# A helical minibinder against a Methanocorpusculum STAS domain

The target was a STAS domain-containing protein from Methanocorpusculum, and the sequence used may be just one domain of it. The site was a mostly helical face with adjoining loops, and the binder was a 68-residue minibinder with three helices.

Target sequence: MKISKTVTDSKLILELDGKLDTRSAPEFRRCAESSLDGISAITLNFAKLTYMSSVGLSIILTMKKKLGPAGTLHIINAHGLVREVFEISGFDDLLVKE

Starting design: SEEEIIKALINSEIIKKIDKLLDKLFEARKSAGEGSDEIKAKIKKIIKILKKLFKIFRKILDKIFANQ

Predicted structure:
């Protein structure tokens, strides 16, 4: 899995390319943990993400928790099975409407 | 402590059960283009179980976050 990171002021944008599963989750976790200092808004771009496990979902929810109530986390371009996982889990409020 | 709690959740039986069913859903969705009622019924059953497991997942996560 490839992660592209962009930081502008207090905004973090991460694009995930491939599959977010048990094998790739440690890389995503490390990237998230090292990137949150000074961040108040996160955008996760899932345009190239084809699979997401519940481990991946737990990392996203931990990022949101660490931002606190004043911070924001949104997901753009979630599609296919990845979008379905958010809908089944009841976390589809993180998805930006298209 | 957060890292320990997250690590415990990742290694939990609920995560393993959910991810096994997500794999089954993914495989069943690959076959859905063939259009059988049996595949559609299987998908519906998998989703119903996943919704129940995700309720448990949310309860565990809420307890973890409440202790922070």
């Amino acid at each position: 899995m490839k992660i592209s990171k962009t930081v502008t002021d207090s905004k973090l944008i991460l694009e995930l390319d491939g599959k977010l599963d048990t094998r790739s989750a440690p890389e995503f976790r490390r990237c998230a943990e090292s990137s949150l200092d000074g961040i108040s808004a996160i955008t996760l771009n899932f345009a190239k993400l084809t699979y997401m496990s519940s481990v991946g979902l737990s990392i996203i929810l931990t990022m949101k928790k660490k931002l606190g109530p004043a911070g924001t986390l949104h997901i753009i371009n979630a599609h296919g099975l990845v979008r379905e996982v958010f809908e089944i889990s009841g976390f589809d409020d993180l998805l930006v409407k298209e | 402590s957060e890292e320990e709690i997250i690590k415990a959740l990742i290694n939990s039986e609920i995560i393993k059960k959910i991810d096994k069913l997500l794999d089954k859903l993914f495989e069943a969705r690959k076959s859905a283009g063939e259009g059988s009622d049996e595949i559609k019924a299987k998908i519906k059953k998998i989703i119903k179980i996943l919704k129940k497991l995700f309720k448990i997942f949310r309860k565990i996560l809420d307890k973890i976050f409440a202790n922070q």

All structures and binding changes described here came from a computational model, and none was observed experimentally.

At the start, binder helix 2 lay along target Tyr51, Ser53 and Ser54 and reached Leu81. Helix 3 covered target Leu61, Ile88 and Phe91, while helix 1 touched target Val55 and Thr62. Each swap was made in the binder, and each mutant was compared with the reference, the best design up to that point.

## Helix 2 and its neighbours

The first mutant, Asp23Arg, Leu25Trp and Gln68Met, was predicted to be helpful. Binder Leu25 had touched only target Leu81, whereas the broad indole also reached Glu84 and Ile88. Arg23 had a backbone hydrogen bond with target Tyr51, the partner of the old aspartate, and Met68 rested against target Lys65, which the glutamine had only grazed. Extra buried surface was a plausible reason, though the credit could not be divided. This mutant became the reference.

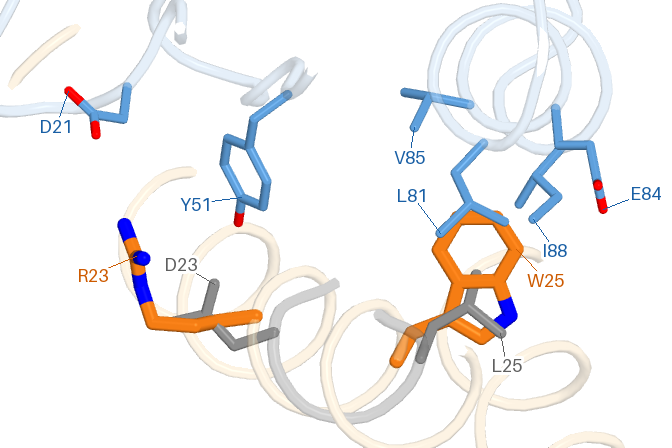
Leu25Trp and Asp23Arg near target Tyr51, Leu81, Glu84 and Ile88, with old side chains gray, new ones orange and target residues blue. Each close-up shows one of several predicted models, with close polar atoms joined by dashes; the description keeps to bonds found in a majority of the models.

Ile10Arg, Ile15Gln and Phe54Lys had a strongly negative predicted effect, and the model could not place the binder reliably. In the reference, the isoleucines had covered target Val55, and binder Phe54 had lain against target Ile88 and Ser89. Putting polar or charged groups into these nonpolar contacts probably made burial costly.

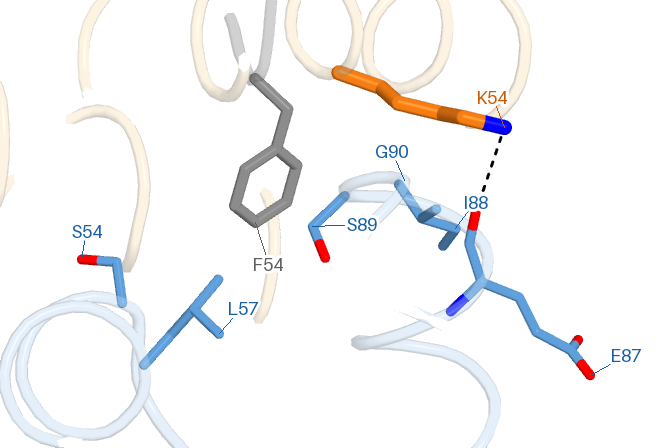
Phe54Lys beside target Leu57, Ile88 and Ser89.

Glu3Leu, Asp19Ser and Leu61Gln were predicted to be very harmful, again leaving no trustworthy complex. Binder Asp19 had hydrogen-bonded to target Ser54 and to the backbone of Ser54 and Val55. A carboxylate suits the exposed amides at the start of a helix, and a short, neutral serine would be a poor substitute. The other swaps removed a like charge near target Glu33 and put a polar group where a leucine had met target Leu61.

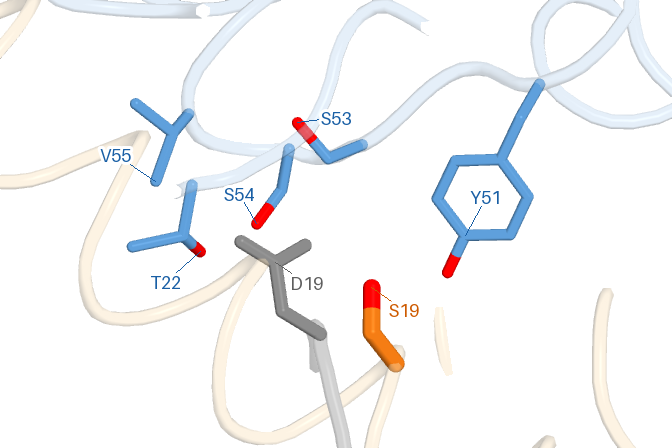
Asp19Ser, laid onto the reference pose, near target Ser53, Ser54 and Val55.

For Phe26Met, Arg58Thr and Phe65Trp, the predicted effect was negative. Met26 kept target Tyr51 and Leu81 but let go of Val85. Thr58 still touched target Phe91, without the arginine's hydrogen bond to the Gly90 backbone. Trp65 added a hydrogen bond to target Thr62, but binder Ile6 lost contact with that residue, and the losses apparently outweighed the gains.

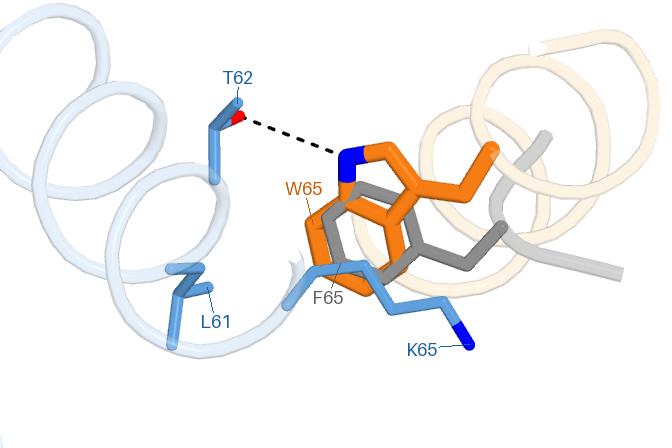
Phe65Trp beside target Leu61, Thr62 and Lys65.

## The start of the target's Ser54 helix

Ile15Arg with Asp19Phe was predicted to be severely harmful, and no dependable binding geometry emerged. Both original binder residues had sat against target Ser54 and Val55. A phenyl ring could not replace the aspartate's hydrogen bonds, and the arginine may have crowded the same spot.

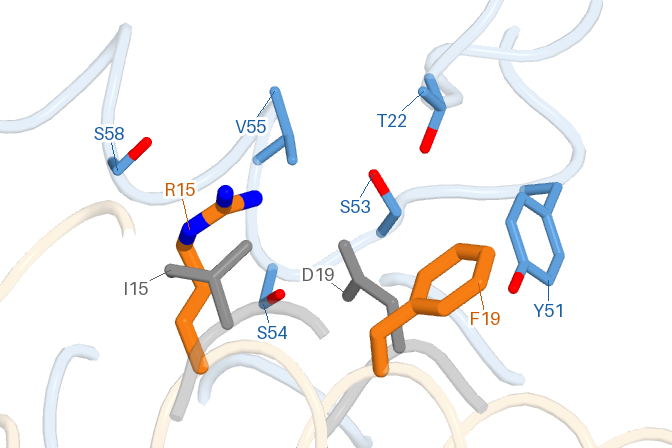
Asp19Phe and Ile15Arg near target Ser53, Ser54, Val55 and Ser58.

Asp19Thr with Phe65His gave a large negative predicted effect. Thr19 kept a hydrogen bond to target Ser54 but none to the backbone, suggesting that a hydroxyl could not do the carboxylate's job. His65 touched only target Lys65, where the phenylalanine had also covered Leu61 and Thr62.

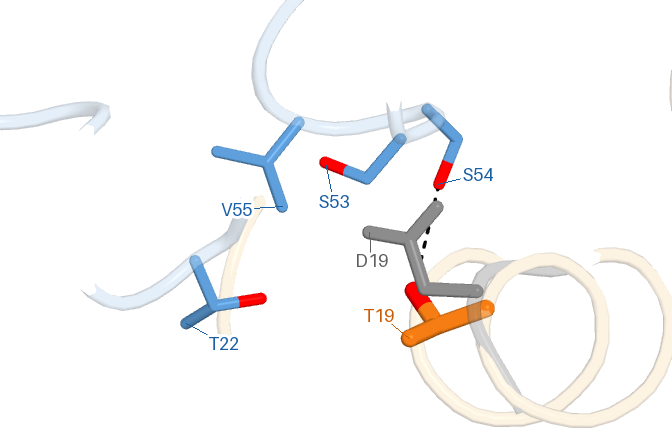
Asp19Thr beside target Ser53, Ser54 and Val55.

Ile15Ser and Arg29Val were predicted to be harmless, with no real gain, so the reference stayed. Binder Ser15 gave up packing against target Ser54 and Val55 but kept the backbone hydrogen bond with Ser54. Binder Val29 still touched target Leu81 and lost the salt bridge to Glu84. Neither the isoleucine's bulk nor that ion pair seemed essential.

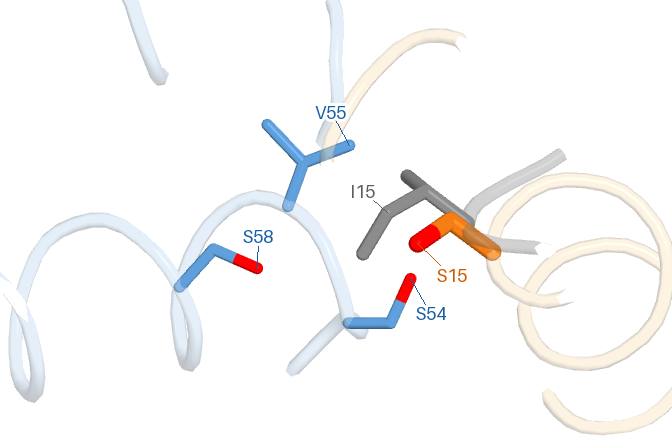
Ile15Ser near target Ser54, Val55 and Ser58.

The mutant with Ile15Phe and Phe57Trp was predicted to be very harmful. Both new rings touched more of the target: Phe15 added Ser58, and Trp57 added Leu57 and Ser58. However, the backbone hydrogen bond at binder position 15 disappeared, and Asp19 lost target Ser53 and its bond to the Val55 backbone. The added bulk may have disturbed the fit there.

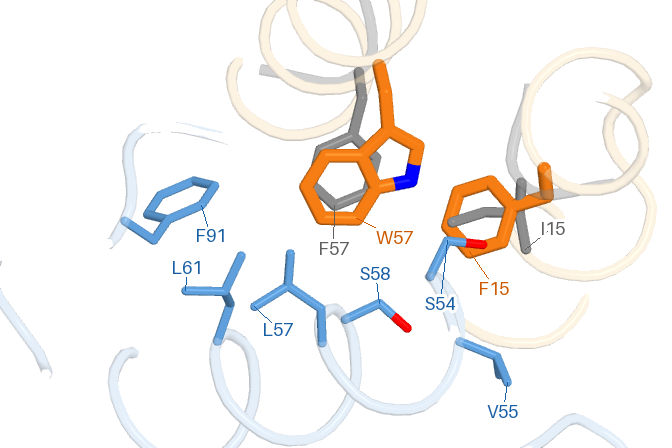
Phe57Trp and Ile15Phe around target Ser54, Val55, Leu57, Ser58, Leu61 and Phe91.

## The target's Tyr51 loop and Leu61 patch

Glu3Tyr, Leu22Ile and Phe26Tyr came out about neutral in the prediction and were not kept. Tyr3 removed the like charge near target Glu33 and lay across target Arg29, Glu33, Thr62 and Lys66. Ile22 added target Tyr51 and Val85 to the leucine's Ser53 contact, while Tyr26 traded target Val85 for Lys19. The contacts did not explain why this wider coverage brought no benefit.

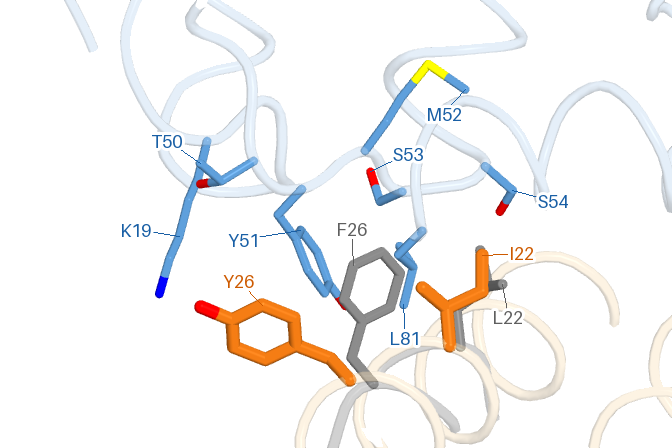
Phe26Tyr and Leu22Ile near target Lys19, Tyr51, Ser53 and Leu81.

The predicted effect of Leu22Gln, Arg29Asn and Arg58His was negative. Gln22 exchanged packing on target Ser53 for a hydrogen bond to the Met52 backbone, and neighbouring binder Asp19 lost its packing on target Ser53 and Ser54. Asn29 gave up the salt bridge to target Glu84, and His58 bonded to the target backbone at Ser89 instead of Gly90. The new polar contacts seemed a poor trade.

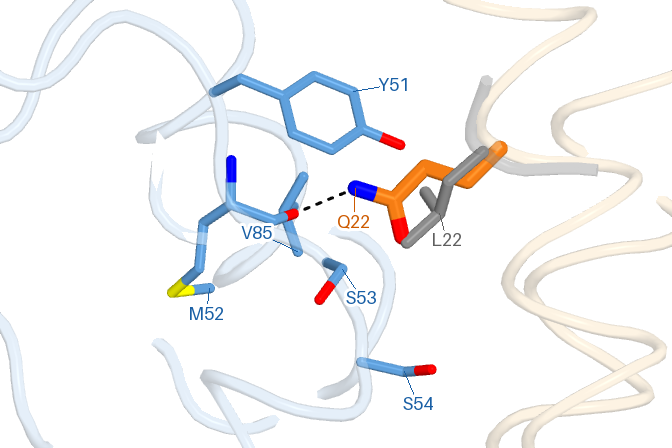
Leu22Gln beside target Tyr51, Met52 and Ser53.

Ile15Gln with Leu61Tyr was predicted to be harmful. Gln15 gained a hydrogen bond to the target Ser54 backbone but left Val55, and Tyr61 added one to the backbone of target Leu61. Meanwhile binder Ile6 and Ile10 lost target Thr62 and Val55, so the larger tyrosine may have displaced helix 1.

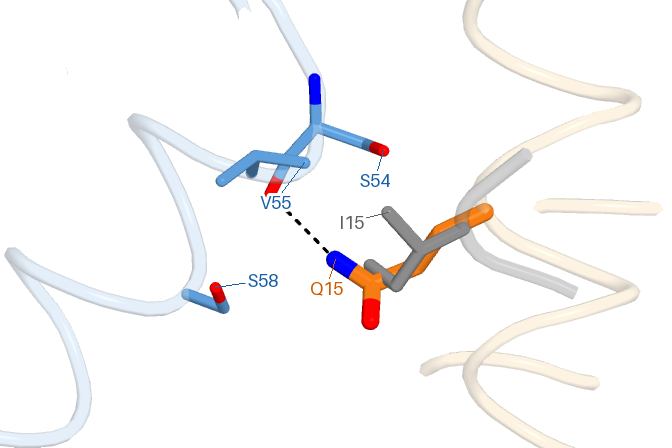
Ile15Gln near target Ser54, Val55 and Ser58.

Leu9Val and Phe65Met also had a negative predicted effect. Binder Leu9 had only brushed target Ser58, and the valine made no lasting contact. Met65 held target Thr62 and Lys65 but missed Leu61, perhaps because a flexible chain covered this patch less well than a flat ring.

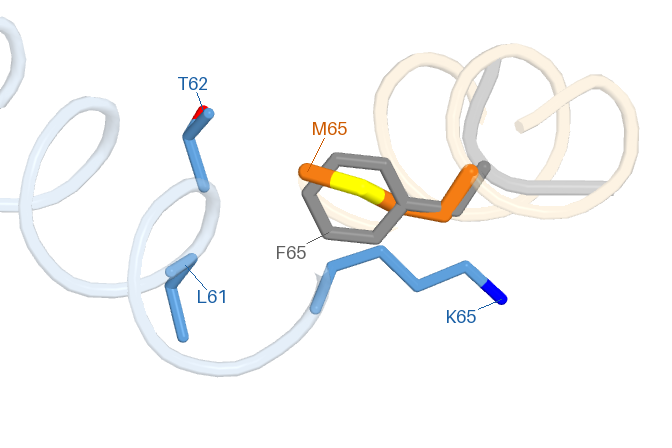
Phe65Met beside target Leu61, Thr62 and Lys65.

Phe26Tyr, Leu61Met and Met68Tyr were predicted to be harmless but no better, and the reference was unchanged. Tyr26 kept the phenylalanine's contacts and added a hydrogen bond to the target Met52 backbone. Met61 extended to target Ser58, and Tyr68 to target Lys66. Lost packing of binder Ile10 on target Val55 and binder Ile15 on target Ser54 may have offset these gains.

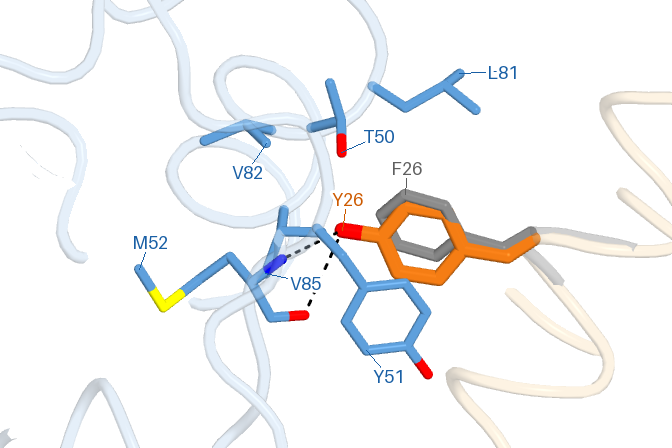
Phe26Tyr among target Tyr51, Met52, Leu81 and Val85.

## Helix 3 and the target's Ile88 to Phe91 stretch

Glu3Pro with Arg58Trp was predicted to be harmful. Pro3 removed the like charge near target Glu33 and made no stable contact. Trp58 lay against target Leu61 and Phe91 but lost the hydrogen bond to Gly90, and binder Phe57 came off target Phe91. As with threonine and histidine at this position, the missing Gly90 bond was a plausible cost.

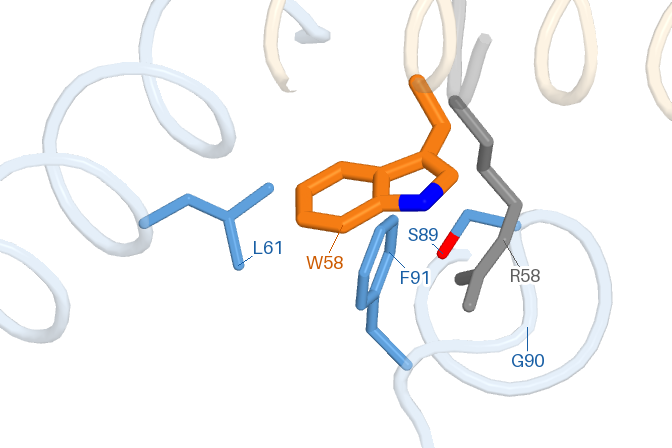
Arg58Trp near target Leu61, Gly90 and Phe91.

Leu9Asn, Phe54Met and Phe65Glu produced a strongly negative predicted effect. Asn9 had no steady partner, and Met54 kept target Ser89 but lost Ile88. Glu65 touched only target Lys65, without forming a salt bridge, and left Leu61 and Thr62. Losing the packing of both aromatic rings probably loosened the interface, since binder Ile6, Ile10 and Ile15 also shed contacts.

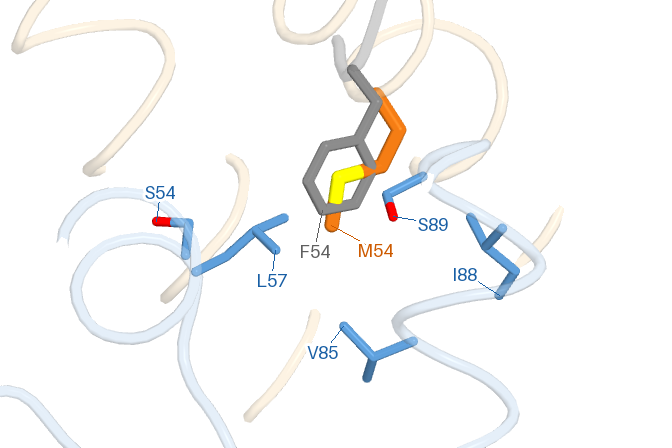
Phe54Met beside target Leu57, Ile88 and Ser89.

For Arg23Gln with Ile47Val, the predicted effect was positive. Gln23 kept the backbone hydrogen bond with target Tyr51, and Val47 settled against target Ile88, which the isoleucine had barely reached in the reference. Binder Leu9, Leu22 and Leu50 picked up target Ser58, Val85 and Ile88, respectively. The smaller side chains may have allowed closer seating, though neither swap was tested alone. This mutant became the reference.

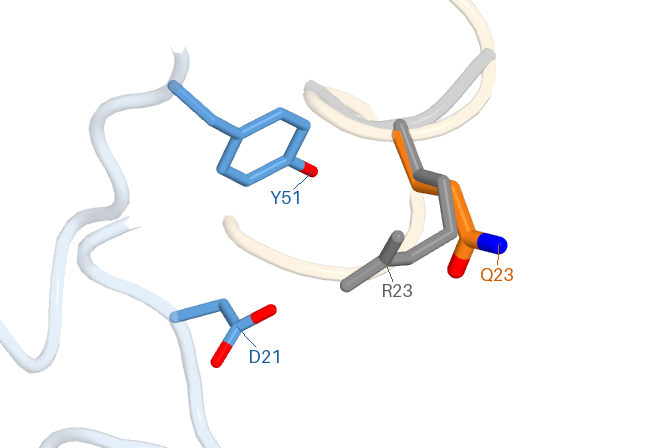
Arg23Gln near target Asp21 and Tyr51.

Lys16Gly, Arg29Asn and Phe65Leu were predicted to be harmful. Binder position 16 had no steady target contact before or after, but glycine tends to destabilize a helix. Asn29 again lost the salt bridge to target Glu84, although valine had been tolerated without it. Leu65 kept target Leu61 and Lys65 but no longer reached Thr62.

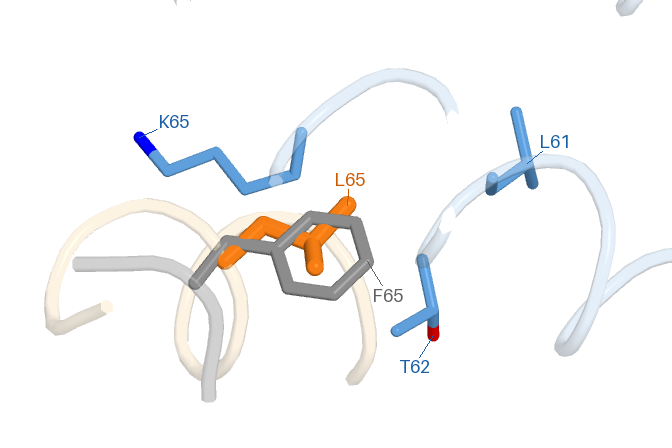
Phe65Leu beside target Leu61, Thr62 and Lys65.

## The whole interface

The best design was the Arg23Gln and Ile47Val mutant, which differed from the start by Asp23Gln, Leu25Trp, Ile47Val and Gln68Met. It was predicted to be far better than the starting design, and its interface was modelled with confidence.

Final design: SEEEIIKALINSEIIKKIDKLLQKWFEARKSAGEGSDEIKAKIKKIVKILKKLFKIFRKILDKIFANM

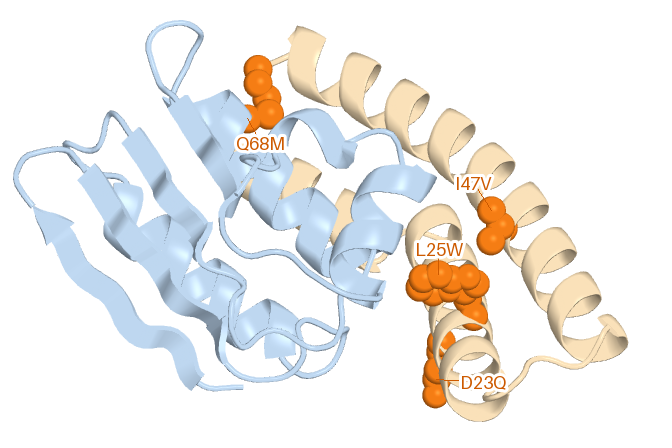
The final complex, with the target pale blue, the binder pale orange and side chains that differ from the start as orange spheres.

Because swaps always came in groups, the preferences at single positions remained inferences. The predictions favored aspartate at binder position 19, facing target Ser54 and Val55, along with phenylalanines at 54, 57 and 65, covering the surface from target Ile88 and Phe91 to Leu61 and Thr62. They also favored arginine at 58, reaching the target Gly90 backbone. Every mutant that replaced one of these residues fared worse.

Around target Leu81, Val85 and Ile88, the predictions favored nonpolar packing from binder Trp25, phenylalanine or tyrosine at 26, and a compact valine at 47, with glutamine at 23 beside target Tyr51. Binder positions 22 and 61 appeared to suit aliphatic side chains or, at 61, methionine, while 15 accepted isoleucine or serine. The changes to avoid, on these predictions, were added bulk near target Ser54, polar groups in the hydrophobic contacts, and new hydrogen bonds made at the expense of existing packing.